# Reshaping a Minibinder for Schistosome Alpha-SNAP

The starting design is a 65-residue minibinder that lays two helices against a mostly helical surface of alpha-soluble NSF attachment protein from Schistosoma haematobium. All structures and binding effects here are computed, not measured.

Target: MDENEKKARELIAEAQKKNKKGFFSFGLGSFFTFHFSSDKTDEVISLYEKAGNCFKMAHNWTEAGNAFLEAANLSLSQKSKHDAATHYVNASLVFKKDDPKKSIQCLTKAIEIYTEMGRFTIAAKHHMTIAEICEKDLVDIEQAIRHYEQAADYYKGEESSSSAMKCQLAVAQLASQLGQCDKAANLFEEV

Starting binder: PTTMDIVLAIMIALRELLTQLEDVRETSPPGDPAARRELRRLNRQIARGQRALARYIRQWRRENA

Folding the sequences together gives this model.
């Protein structure tokens, strides 16, 4: 077992132990120590994040993603939306190595959060990432087009014309590959 | 090559130029003179590509009218 993988598993074990302790600390004192249990959740999130980084250094992409997902889910349960979205993106980056579909699921969660926060430029960037995975890893051209179109719409709404143009050119290119040459020509005329 | 083949080649080149434009913007310090020169060069090439694409799209439409 790699030294980084060994350290990661120790961090996971510590996180799981602290998570249990923080939730069920003392019987009658549970209500009074609940705030400290919530503070312990921040420590648990940090341990999962550190474990994810250690697994990443060990090139254990699946376990790195699982650790970052745990951090994301806990952050979301604390209503720390920005932190949760960051952890979902981190999970997506490592899942992309072994499990492109799971990477897309994580990015979809991040997009939902960023959209709720009004962060449309960041959401558009992640739509582009999903489109690239669909195009290159899954070879799902129709899904790739849908995500590039959503990214273009977000970039247009944010006055990011060069980024919108890049997305529109990608749609036109992929539409042509599907034999939709009129769609491709129409899209280019908008550019 | 067909007119649409030429259109696709220009679109691919434009996507690459836009990627390079983004890379220069993201990796360069504000006000870097070398970055400004490269952005101007890239913008000129993008404008030329856009004009070329417009010409070949009009040609394609004439051929398929």
């Amino acid at each position: 077992m790699d030294e980084n993988e060994k350290k990661a598993r120790e961090l996971i074990a510590e996180a799981q132990k602290k998570n249990k302790k923080g939730f069920f600390s003392f019987g009658l004192g549970s209500f009074f120590t609940f705030h400290f249990s919530s503070d312990k959740t921040d420590e648990v999130i940090s341990l999962y994040e550190k474990a994810g980084n250690c697994f990443k250094m060990a090139h254990n992409w699946t376990e790195a993603g699982n650790a970052f997902l745990e951090a994301a889910n806990l952050s979301l349960s604390q209503k720390s939306k920005h932190d949760a979205a960051t952890h979902y993106v981190n999970a997506s980056l490592v899942f992309k190595k072994d499990d492109p579909k799971k990477s897309i699921q994580c990015l979809t969660k991040a997009i939902e959060i960023y959209t709720e926060m009004g962060r449309f430029t960041i959401a558009a960037k992640h739509h582009m990432t999903i489109a690239e995975i669909c195009e290159k890893d899954l070879v799902d051209i129709e899904q790739a087009i849908r995500h590039y179109e959503q990214a273009a719409d977000y970039y247009k709404g944010e006055e990011s014309s060069s980024s919108a143009m890049k997305c529109q050119l990608a749609v036109a290119q992929l539409a042509s590959q599907l034999g939709q040459c009129d769609k491709a020509a129409n899209l280019f005329e908008e550019v | 090559p067909t007119t649409m083949d030429i259109v696709l080649a220009i679109m691919i080149a434009l996507r690459e130029l836009l990627t390079q434009l983004e890379d220069v913007r993201e990796t360069s310090p504000p006000g870097d003179p070398a970055a400004r020169r490269e952005l101007r060069r890239l913008n000129r090439q993008i404008a030329r590509g856009q004009r070329a694409l417009a010409r070949y799209i009009r040609q394609w439409r004439r051929e398929n009218a």

Residues numbered above 100 belong to the target, and the others named here to the binder. On helix 1, Met11, Leu14 and Arg15 gather around Leu169, while Glu22 pairs with Lys166. On helix 2, Leu53, Ile57 and Trp60 cover a patch that includes Cys181, Ala185 and Phe188. Each mutant is compared with its parent, the best design so far.

## 1. M11I

Met11 rests against Leu169 and Ala172. What happens with a shorter, branched isoleucine?

The mutation is predicted to improve binding and is carried forward. Ile11 keeps Leu169 and trades Ala172 for Phe188. A less flexible hydrophobic side chain may settle more readily on this nonpolar patch.

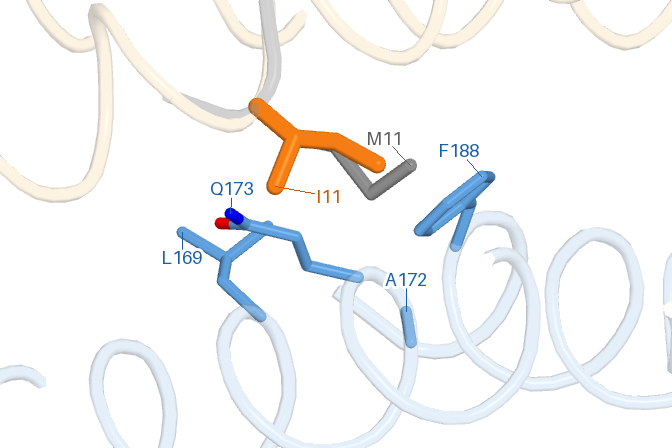
M11I near Leu169, Ala172 and Phe188, with the old side chain gray, the new one orange and target residues blue. Here and below, any dashes link polar atoms that lie close in one sampled model; the discussion ignores those that don't recur across predictions.

## 2. L8Y, I12V, R25N

Along helix 1, Leu8 touches Ser176, Ile12 grazes Gln173, and Arg25 hydrogen-bonds to Ser162. How do tyrosine, valine and asparagine compare?

They are predicted to weaken binding greatly, so the parent stays. Tyr8 hydrogen-bonds to Gln173 and Gln177, Val12 still grazes Gln173, and Asn25 loses Ser162. The new bonds may not repay the lost contacts.

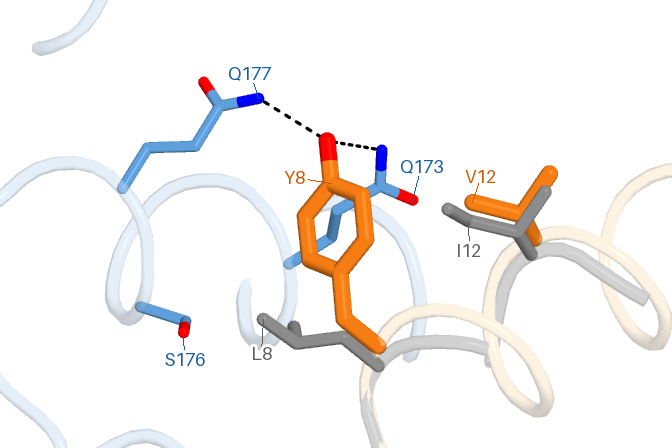
L8Y and I12V beside Gln173, Ser176 and Gln177.

## 3. E38R, A54Y, R61K

On helix 2, Glu38 and Ala54 have no lasting target partners, while Arg61 forms salt bridges with Asp182 and Glu189 and a hydrogen bond with Asn186. What does replacing all three do?

The combination is expected to enhance affinity and becomes the parent. Tyr54 reaches Phe188, Lys61 exchanges the polar links for contact with Ala185, and Arg38 stays off the interface. Aromatic packing is a plausible source of the gain, though it is not tested alone.

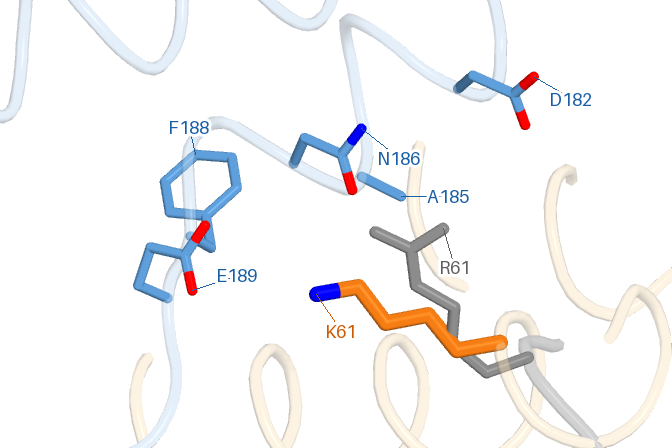
R61K among Asp182, Ala185, Asn186 and Glu189.

## 4. L14Q

Leu14 leans on Leu169. What does a polar glutamine do here?

Predicted binding is essentially unchanged, and the parent is retained. Gln14 still meets Leu169, suggesting that its methylene groups supply enough packing.

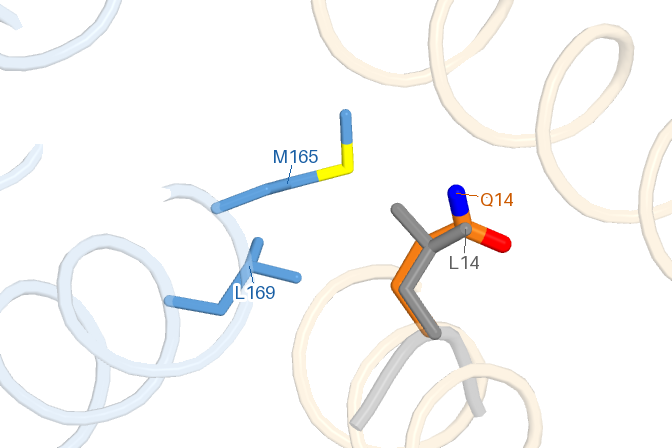
L14Q beside Met165 and Leu169.

## 5. L8S

Leu8 lies against Ser176. How does a small, polar serine fare?

It is predicted to destabilize the complex severely and is dropped. Ser8 makes no steady contact, Met4 loses Cys181, and Ile12 and Arg15 lose packing against Gln173. Bulk at position 8 probably helps seat helix 1.

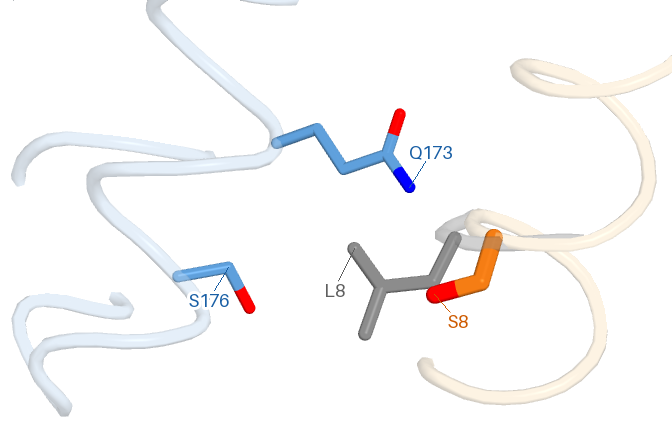
L8S near Gln173 and Ser176.

## 6. I12L, Q50Y, R58Y

Ile12 contacts Gln173, while on helix 2 Gln50 touches Met165 and Arg58 pairs with Glu190. What follows from a leucine and two tyrosines?

The mutations are predicted to impair binding sharply and are discarded. Leu12 keeps Gln173 and Tyr50 adds Leu169, but Tyr58 leaves the interface. Losing the salt bridge may matter, as may crowding by Tyr50, since Leu18 no longer touches Met165.

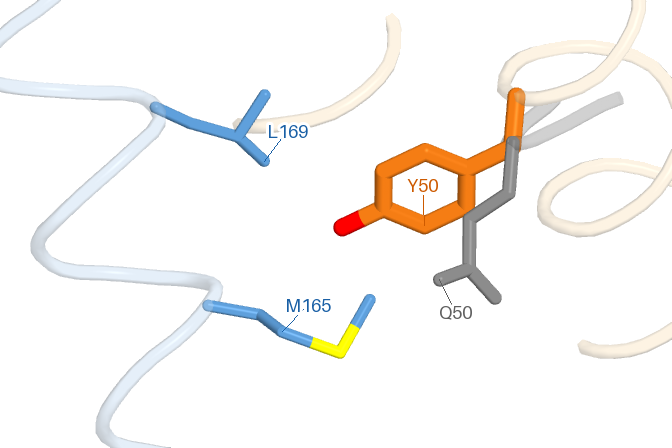
Q50Y with Met165 and Leu169.

## 7. R15E, Y54L, I57T

Arg15 lies across Leu169 and Ala170 and hydrogen-bonds to Gln173. Tyr54 and Ile57 share Phe188. What if the first reverses charge and the others shrink?

The parent stands, as this mutant is expected to reduce affinity greatly. Glu15 retains only Leu169, Leu54 shifts to Glu189, and Thr57 still meets Ala185 and Phe188. A lost hydrogen bond and thinner hydrophobic cover could both contribute.

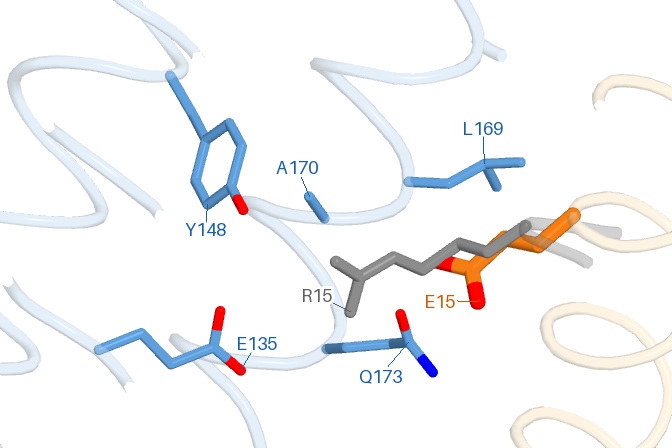
R15E among Glu135, Tyr148, Leu169, Ala170 and Gln173.

## 8. M4W

Met4, near the start of helix 1, touches Cys181. What does a much larger tryptophan do?

It is predicted to strengthen binding and joins the parent. Trp4 spreads over Ser176, Cys181, Ala184 and Ala185 and hydrogen-bonds to Ser176. These small target residues likely leave room for a broad ring with a hydrogen-bond donor.

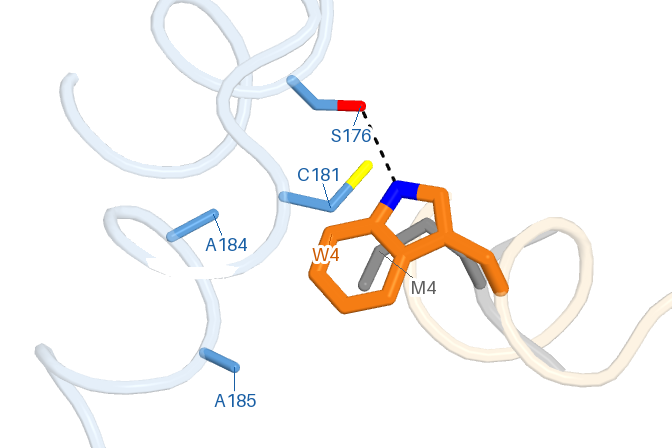
M4W with Ser176, Cys181, Ala184 and Ala185.

## 9. I11L, R15Y, I57E

Ile11 now touches Leu169 and Gln173, and Ile57 covers Ala185 and Phe188. Arg15 pairs with Glu135 and hydrogen-bonds to Tyr148 and Gln173. How do leucine at 11, tyrosine at 15 and glutamate at 57 perform?

Together they are predicted to destabilize the complex drastically, and none is kept. The mutant cannot be placed reliably, so its contacts are unknown. Removing arginine's network and putting a charge on a nonpolar patch are both plausible causes.

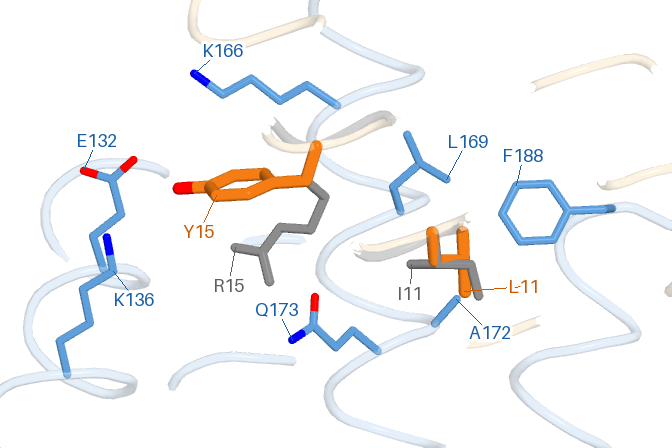
R15Y and I11L, overlaid on the parent's pose, near Lys166, Leu169, Gln173 and Phe188.

## 10. W4M, Y54R, W60Y

Trp4 bonds to Ser176, Tyr54 contacts Phe188 and Glu190, and Trp60 covers Cys181, Asp182 and Ala185. What comes of exchanging these aromatics?

The exchange is predicted to weaken binding substantially, leaving the parent in place. Met4 keeps only Cys181, Arg54 just brushes Val191, and Tyr60 hydrogen-bonds to Asp182 but loses Cys181. Reduced ring packing probably explains the decline.

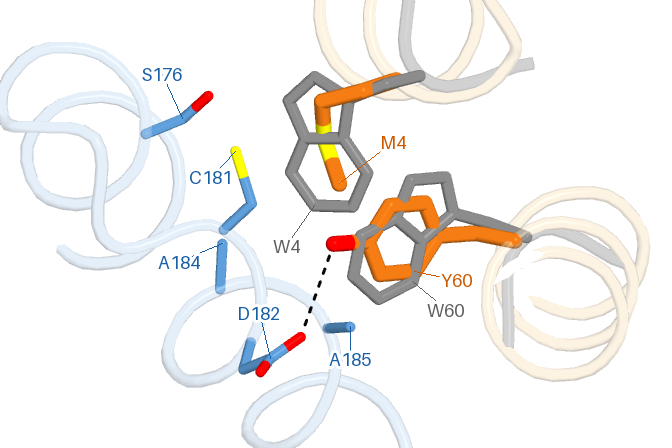
W4M and W60Y around Ser176, Cys181, Asp182 and Ala185.

## 11. L14Y, R15Y, R58N

Leu14 touches Met165 and Leu169, Arg15 links Glu135, Tyr148 and Gln173, and Arg58 now only skims Glu190. What do adjacent tyrosines and an asparagine bring?

They are expected to reduce affinity steeply and are set aside. No dependable bound arrangement emerges. The rings may crowd Leu169, and tyrosine cannot replace arginine's charge.

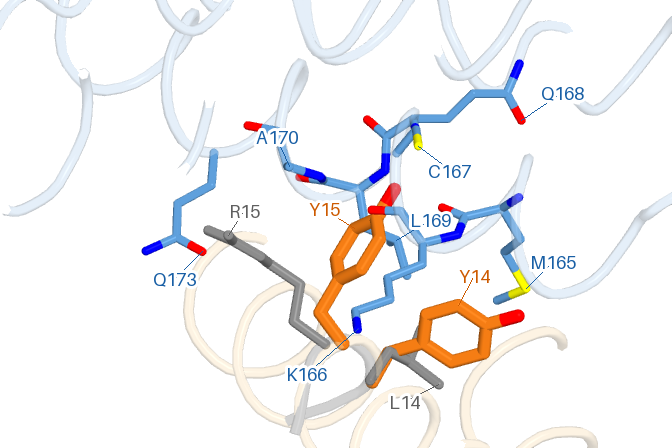
R15Y and L14Y, superimposed on the parent's pose, near Met165, Leu169 and Gln173.

## 12. W4M, Q50L, Y54A

Trp4 covers the patch around Cys181, Gln50 meets Met165, and Tyr54 meets Phe188 and Glu190. How do methionine, leucine and alanine serve instead?

This set is predicted to impair binding heavily and is not adopted. Leu50 preserves the Met165 contact, but Met4 reaches only Cys181 and Ala54 has no partner. The missing rings are the likeliest cause.

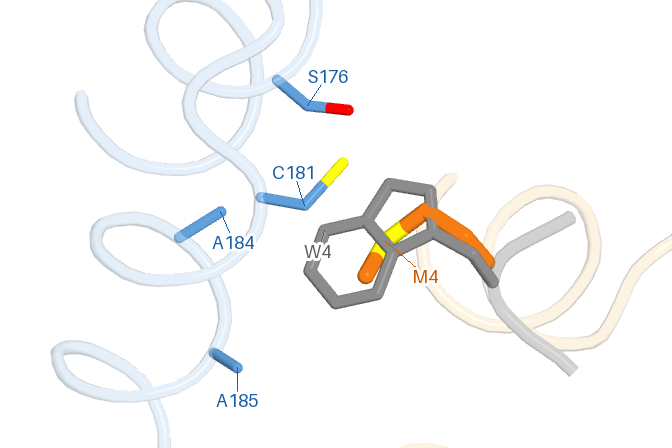
W4M beside Ser176, Cys181, Ala184 and Ala185.

## 13. W4I, T19Y, K61N

Trp4 bonds to Ser176, Thr19 on helix 1 grazes Lys166, and Lys61 touches Ala185 and pairs with Glu189. What happens when all three change?

A large loss of affinity is predicted, so the parent remains. Tyr19 gains a hydrogen bond to Glu132, but Ile4 touches only Phe188 and Asn61 disengages. The losses at positions 4 and 61 appear to outweigh the new bond.

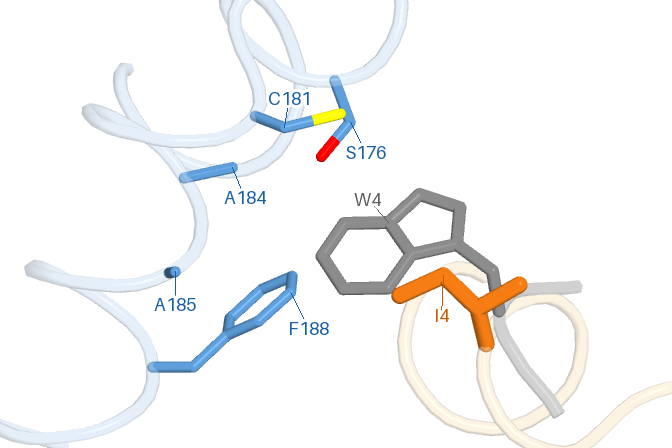
W4I with Ser176, Cys181, Ala185 and Phe188.

## 14. W4V, I12E, I57Y

Trp4 reaches Ser176, Cys181, Ala184 and Ala185, Ile12 contacts Gln173, and Ile57 covers Ala185 and Phe188. What is the effect of valine, glutamate and tyrosine?

The mutations are predicted to weaken binding and are not kept. Val4 scarcely reaches Ser176, and Glu12 loses Gln173. Tyr57 picks up Ala184 and a hydrogen bond to Ser176, perhaps partly standing in for the tryptophan.

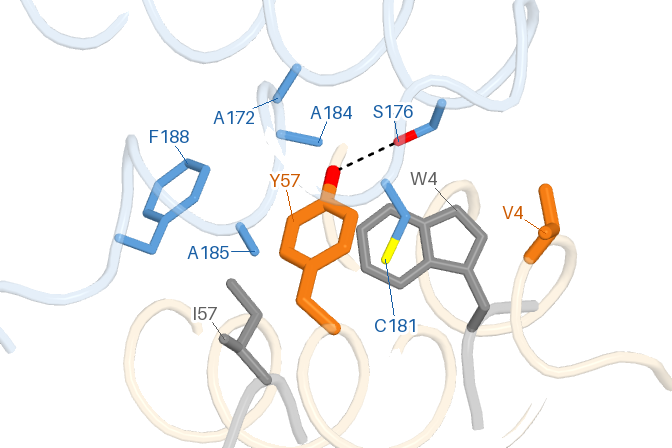
I57Y and W4V near Ser176, Ala184, Ala185 and Phe188.

## 15. K61R

Lys61 contacts Ala185 and Glu189. Does restoring arginine matter?

Expected affinity is about the same, and lysine stays. Arg61 hydrogen-bonds to the Ala185 backbone, possibly offsetting the lost Glu189 salt bridge. This suggests that R61K contributes little to the gain in mutant 3.

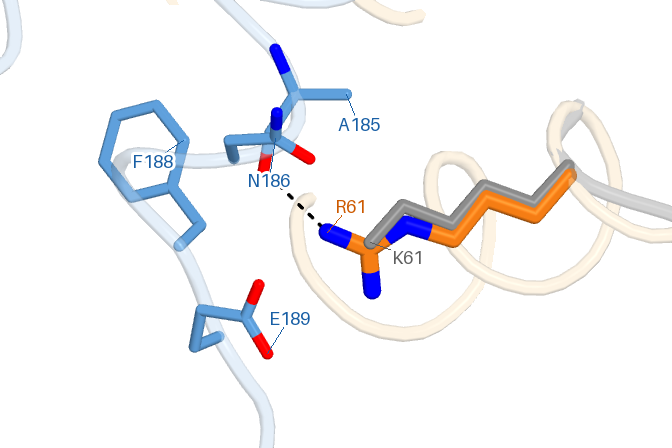
K61R beside Ala185, Asn186 and Glu189.

## 16. L18K, T19R, K61N

On helix 1, Leu18 rests on Met165 and Lys166, which Thr19 also grazes. Lys61 pairs with Glu189. What follows from adding two positive charges and removing another?

The changes are predicted to destabilize the complex greatly and are rejected. Without a trustworthy placement, contacts cannot explain this. Repulsion from Lys166, lost leucine packing and the missing salt bridge are all candidates.

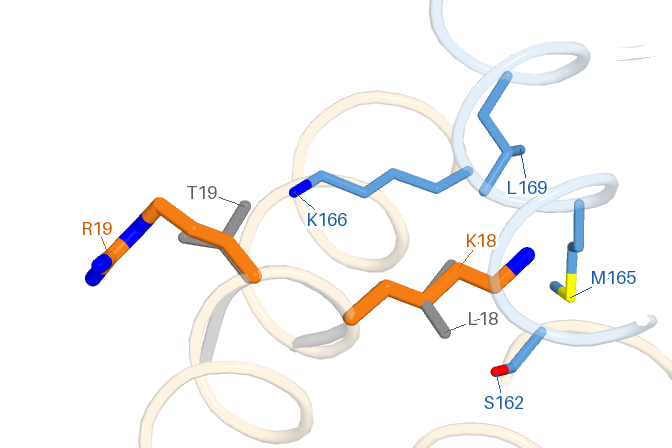
L18K and T19R, laid onto the parent's pose, near Ser162, Met165, Lys166 and Leu169.

## The resulting design

Mutant 8 is the best overall. It carries M4W, M11I, E38R, A54Y and R61K, which together are predicted to improve binding greatly over the start.

Final binder: PTTWDIVLAIIIALRELLTQLEDVRETSPPGDPAARRRLRRLNRQIARGQRALYRYIRQWKRENA

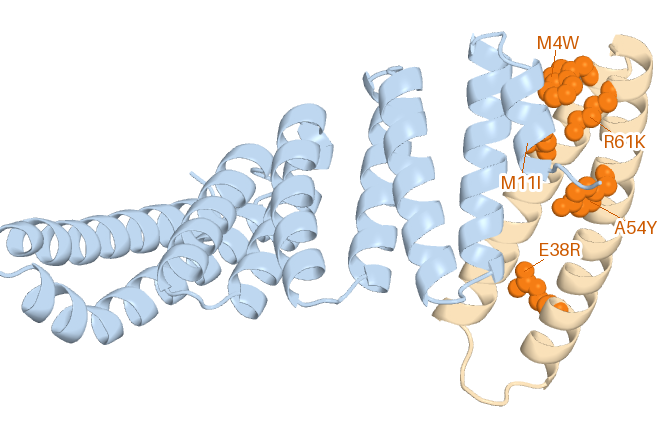
The final complex, with the target pale blue, the binder pale orange and side chains that differ from the start as orange spheres.

On helix 1, the predictions favor tryptophan at position 4 for the small residues around Cys181, leucine's bulk at 8, and isoleucine at 11 against Leu169. Single mutations support each of these, and also indicate that position 14 accepts glutamine and that 61, on helix 2, accepts lysine or arginine.

Modelled contacts and combined mutations point, less firmly, to arginine at 15 for Glu135, Tyr148 and Gln173, nonpolar residues at 18 and 57, and aromatics at 54 and 60 for Phe188 and Cys181. The predictions argue against shrinking positions 4 or 8 and, more tentatively, against replacing Arg15, adding positive charge beside Lys166, or trading broad packing for an isolated hydrogen bond.